Changing an antibody Fv against a Streptomyces thioredoxin family protein

The target was a thioredoxin family protein from Streptomyces, possibly a single domain of it: MIQVTNAEQYSTPLQTNPKVVVLFTAVWCGPCKLITPEFKRLSTAPENSTIAFAAIDVDQVPAVSEKAGIRAMPTFQTYFGGDKKGELLGADPQNLRRLVNELAGV

The starting Fv, with its heavy chain (HC) and light chain (LC) each numbered sequentially, was: VH: EVQLVQSGAEVKKPGESLKISCKGSGYTSTDDVIGWVRQMPGKGLEWMGIIYIEKGLTRYSPSFQGQVTISADKSISTAYLQWSSLKASDTAMYYCARYDDEIFTFAFWGQGTLVTVSS VL: DIQMTQSPSSLSASVGDRVTITCRASQSIIKYLNWYQQKPGKAPKLLIYAASNLLSGVPSRFSGSGSGTDFTLTISSLQPEDFATYYCQQIFGLHFTFGQGTKVEVK

All structures and effects on binding here were predicted by computer, and none was measured.

We began with HC Y52D in CDR-H2, where the tyrosine lay against the target's Val27. The binder bearing Y52D was predicted to stick to the target better than the starting design, and it became the current lead. The aspartate still touched Val27. Elsewhere, HC Asp31 gained a salt bridge to the target's Lys33 and HC Phe104 settled against that lysine, while HC Tyr99 lost a hydrogen bond to the backbone of target Trp28. Perhaps the smaller side chain let the neighboring loops sit more favorably.

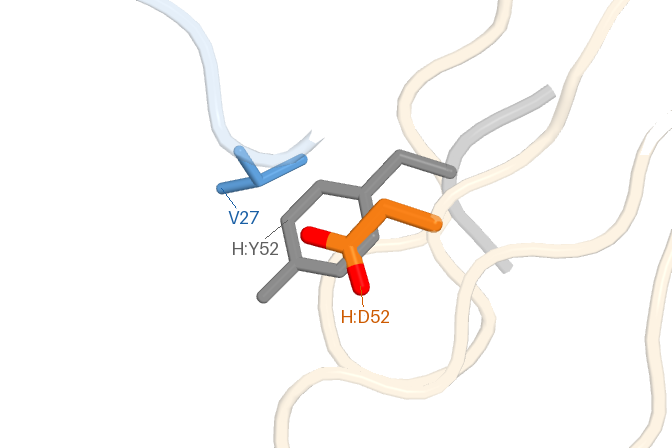
HC Y52D beside the target's Val27, with the old side chain in gray, the new one in orange and target residues in blue. Dashes in these pictures mark polar contacts in a single prediction; the text goes by what most predictions agree on, which may be fewer bonds.

Next came HC G56S, at a glycine in the same loop that had no consistent contact with the target. The prediction was that this variant should bind as well as the current lead, so we did not keep it. The serine found no steady partner either, and although HC Tyr99 regained its bond to the Trp28 backbone, that brought no evident benefit.

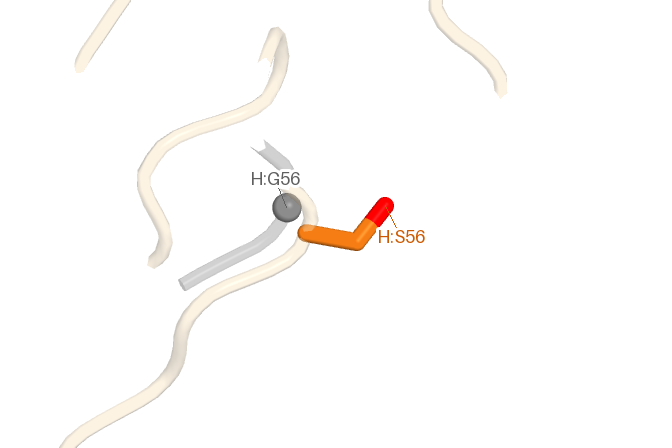
HC G56S, with no target residue near enough to be drawn.

HC R59V replaced a CDR-H2 arginine that rested on the target's Trp28 and formed a salt bridge with its Asp59. Predicted binding went down sharply. The complex could not be modelled reliably, so there were no new contacts to read. A short, neutral valine presumably could supply neither the reach nor the charge of arginine.

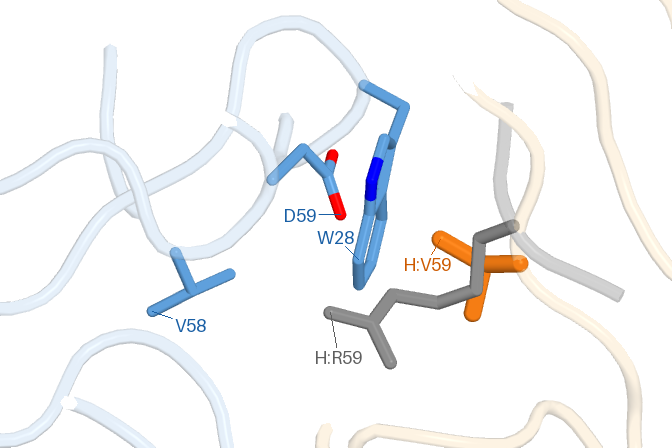
HC R59V with the target's Trp28, Val58 and Asp59.

On the light chain, LC Y32K changed a CDR-L1 tyrosine that lay against the target's Pro31 and hydrogen bonded to the backbone of its Ala91. With Y32K introduced, the predicted affinity fell steeply, and the tyrosine stayed. Again no trustworthy placement emerged. Aromatic rings pair well with proline, and a flexible, charged lysine was probably a poor substitute on this uncharged patch.

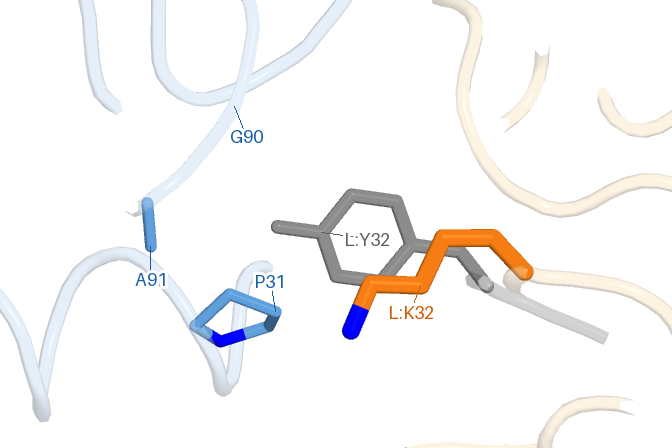
LC Y32K with the target's Pro31, Gly90 and Ala91.

In CDR-H1, HC V33S changed a valine that only grazed the target's Val27 and Trp28. One would expect this variant, from the modelling, to bind more tightly than the current lead, and it took over that role. The serine both nestled against Trp28 and hydrogen bonded to it. A tryptophan offers a polar NH as well as a greasy ring, and a small hydroxyl side chain seemed to suit the tight space beside it.

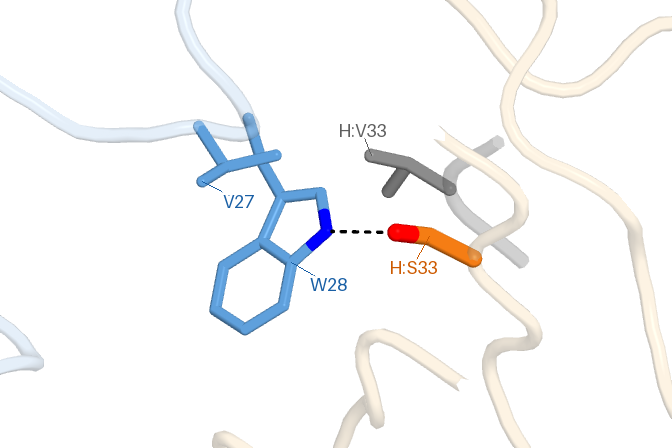
HC V33S with the target's Val27 and Trp28.

HC R59K kept the positive charge of the arginine that met the target's Trp28 and Asp59. Computed binding worsened, and arginine was retained. Lysine preserved both the packing and the salt bridge, and HC Lys55 now touched the target's Val27, but HC Ser33 stopped packing against Trp28. Charge alone was apparently not enough. The broad, flat tip of arginine may have organized this corner better.

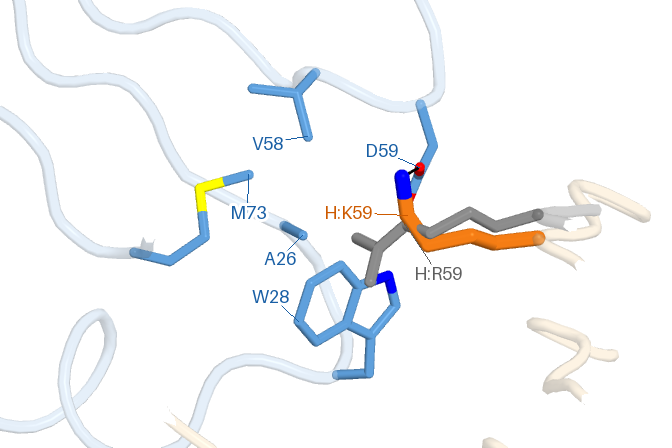
HC R59K with the target's Ala26, Trp28, Val58, Asp59 and Met73.

LC F92S, in CDR-L3, replaced a phenylalanine that covered the target's Ala72, Leu89 and Gly90 and shared a backbone hydrogen bond with its Met73. The binder bearing F92S was predicted to stick less well than the current lead and was set aside. The backbone bond survived, but the packing vanished, and LC Leu94 lost both its packing and its backbone bond with target Arg71. The ring likely filled a hydrophobic patch and steadied the rest of the loop.

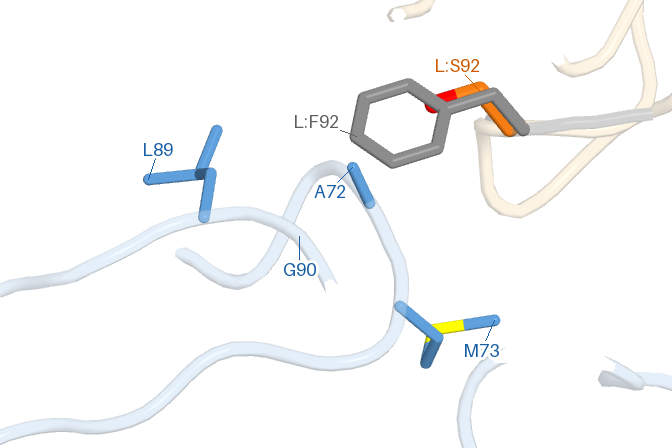
LC F92S with the target's Ala72, Met73, Leu89 and Gly90.

In CDR-H3, HC Y99W enlarged a tyrosine that leaned on the target's Trp28 and hydrogen bonded to the backbone of its Cys29 and Gly30. By the prediction, this variant should bind about as well as the current lead, which stayed in place. The new tryptophan still met Trp28 but made neither backbone bond. Either its larger surface compensated, or those bonds had been worth little.

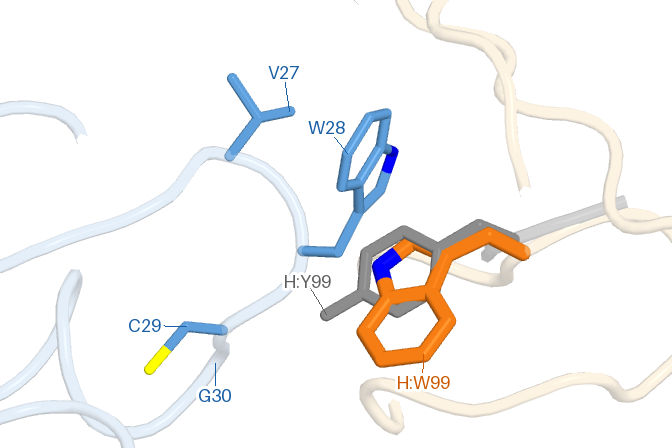
HC Y99W with the target's Val27, Trp28, Cys29 and Gly30.

HC S33Y put a large ring in place of the serine that touched and hydrogen bonded to the target's Trp28. What happened to predicted binding was that it dropped a long way, so serine remained. The tyrosine lay against Val27 and Trp28, and LC Leu94 gained contact with target Ile70, but the hydrogen bond was gone. With serine ahead of both valine and tyrosine, this position appeared to prefer something small and polar over added bulk.

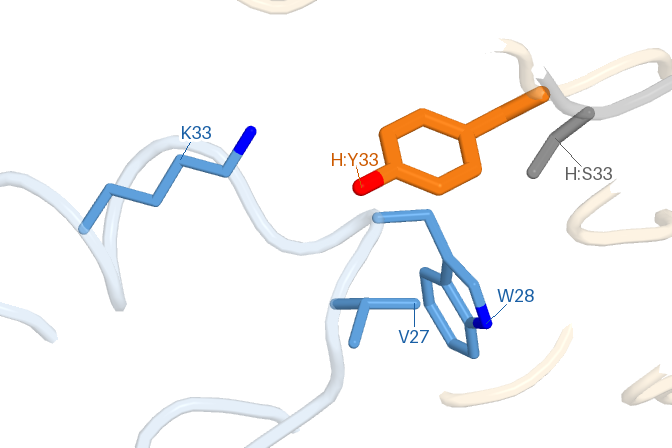
HC S33Y with the target's Val27, Trp28 and Lys33.

HC R59F offered an aromatic ring where arginine had packed on the target's Trp28 and paired with its Asp59. With R59F introduced, the computed affinity fell heavily, and we discarded the change. As with valine, no dependable complex was obtained. Both neutral replacements fared much worse than the current lead, while lysine cost less, which suggested that the charge mattered most and arginine's shape added to it.

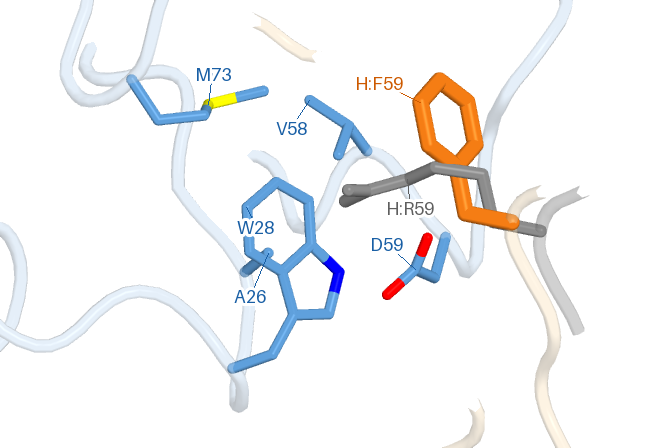
HC R59F with the target's Ala26, Trp28, Val58, Asp59 and Met73.

HC D101E lengthened a CDR-H3 aspartate that only brushed the target's Lys33. One would expect this variant to bind about as tightly as the current lead, and it was not adopted. The glutamate did reach Lys33 to form a salt bridge, and HC Leu57 picked up contact with target Gln60. An ion pair near solvent often barely repays the water it displaces, which may explain the lack of gain.

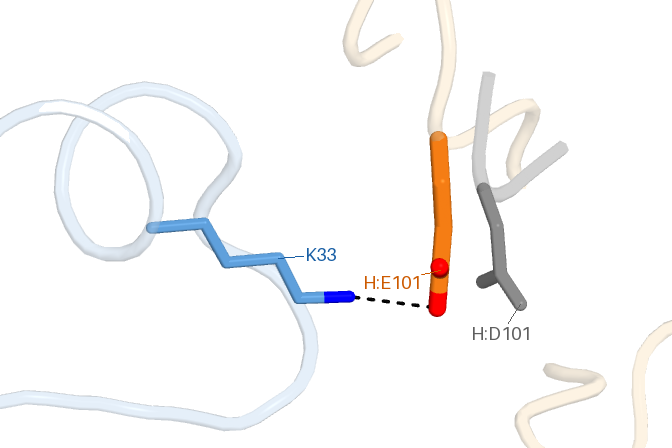
HC D101E with the target's Lys33.

HC Y99Q exchanged the tyrosine beside the target's Trp28, Cys29 and Gly30 for a slimmer, polar side chain. Predicted binding improved greatly, and this variant became the current lead. The glutamine still packed against Trp28, and it hydrogen bonded to that residue's backbone and to Lys33. HC Asp31 now touched target Val27 and HC Leu57 touched Gln60, although HC Asp52 came near the like-charged Asp57 of the target. Since tryptophan had only matched tyrosine, the advantage plausibly lay in a flexible amide that could both donate and accept hydrogen bonds.

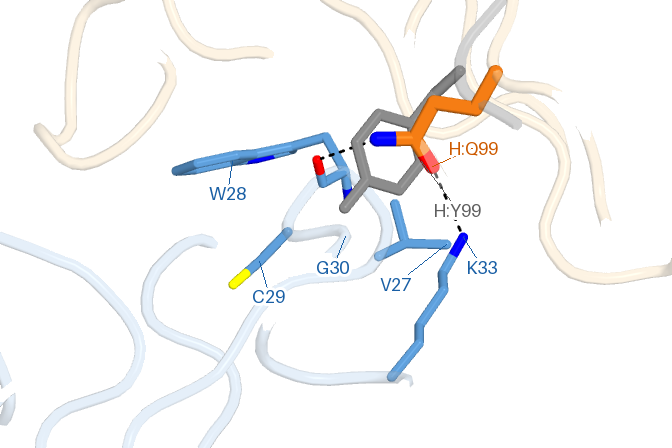
HC Y99Q, with the old binder laid onto the new pose, beside the target's Val27, Trp28, Cys29, Gly30 and Lys33.

HC F104Y added a hydroxyl to a CDR-H3 ring that rested on the target's Gly30, Lys33 and Leu34. The binder bearing F104Y was predicted to stick about as well as the current lead, and phenylalanine stayed. Tyrosine covered the same residues with no new hydrogen bond, so the ring itself seemed to do the work against this helix.

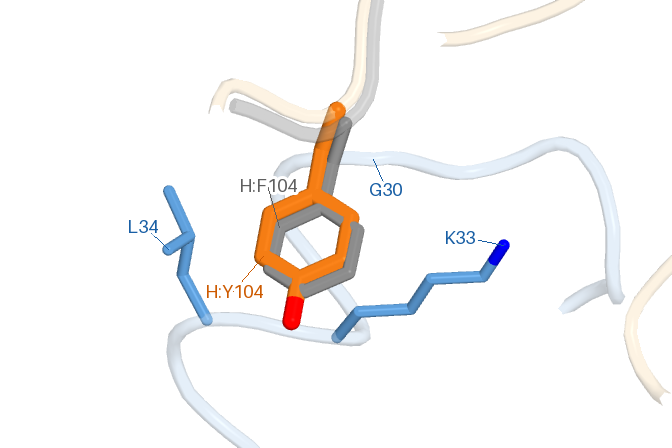
HC F104Y with the target's Gly30, Lys33 and Leu34.

LC I30L changed a CDR-L1 isoleucine that just skimmed the target's Leu89 and Gly90. The modelling indicated that this variant should bind much like the current lead, so it was not carried forward. Leucine touched the same spot just as lightly, and moving a methyl branch at the rim probably mattered little.

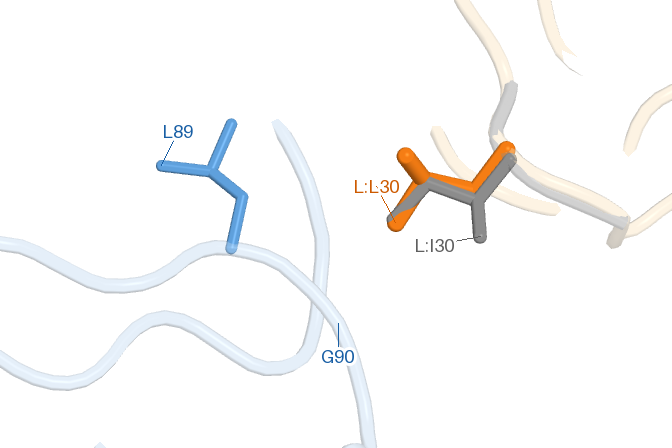
LC I30L with the target's Leu89 and Gly90.

HC K55Y replaced a CDR-H2 lysine in faint contact with the target's Asp57 and Gln60. Predicted binding went down, and we kept the lysine. The tyrosine made no lasting contact. HC Asp31 traded its packing on Val27 for a salt bridge with Lys33, and HC Arg59 lost a hydrogen bond to the backbone of target Val58, though HC Asp52 no longer sat close to Asp57. The lysine's charge may have helped position this loop beside an acidic stretch of the target.

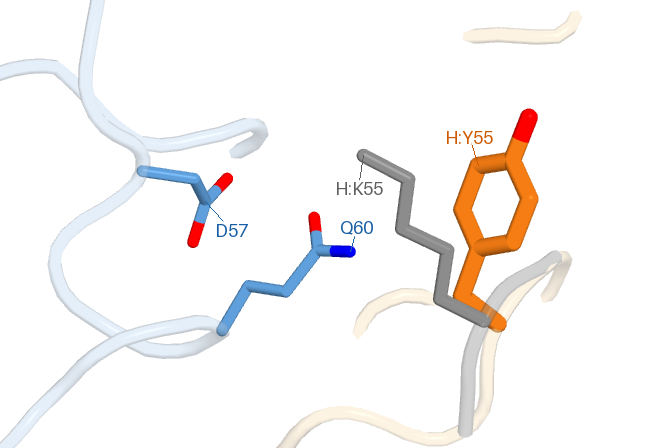
HC K55Y with the target's Asp57 and Gln60.

The best design overall carried HC Y52D, V33S and Y99Q, with the light chain unchanged. It had a confidently modelled interface and was predicted to bind far better than the start: VH: EVQLVQSGAEVKKPGESLKISCKGSGYTSTDDSIGWVRQMPGKGLEWMGIIDIEKGLTRYSPSFQGQVTISADKSISTAYLQWSSLKASDTAMYYCARQDDEIFTFAFWGQGTLVTVSS VL: DIQMTQSPSSLSASVGDRVTITCRASQSIIKYLNWYQQKPGKAPKLLIYAASNLLSGVPSRFSGSGSGTDFTLTISSLQPEDFATYYCQQIFGLHFTFGQGTKVEVK

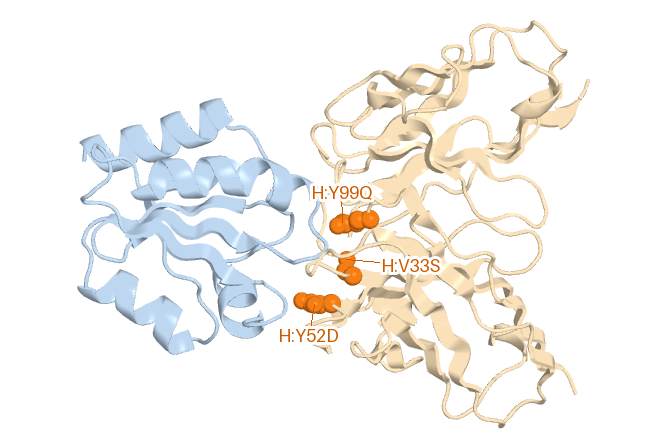
The whole final complex, with the target in pale blue, the binder in pale orange and the side chains that differ from the start as orange spheres.

So what did this target want? The predictions favored surrounding its Trp28 with HC Ser33, Ile50, Arg59 and Gln99 and LC Phe96. At HC 33 they favored a small polar residue, although the serine's hydrogen bond did not persist in the final model, and at HC 99 a slender amide able to reach the target's backbone and Lys33. Aspartate was preferred to tyrosine at HC 52, beside target Val27. The acidic loop around target Asp59 called for arginine at HC 59, with lysine nearby at HC 55.

Aromatic rings were favored at LC 32, against target Pro31, and at LC 92, over target Ala72 and Leu89, where CDR-L3 also paired backbone to backbone with Arg71 and Met73. Either phenylalanine or tyrosine served at HC 104. The predictions argued against bulk at HC 33, losing the positive charge at HC 55 or 59, and giving up those light chain rings. Conservative changes at the rim brought no predicted gain, even when one added a salt bridge.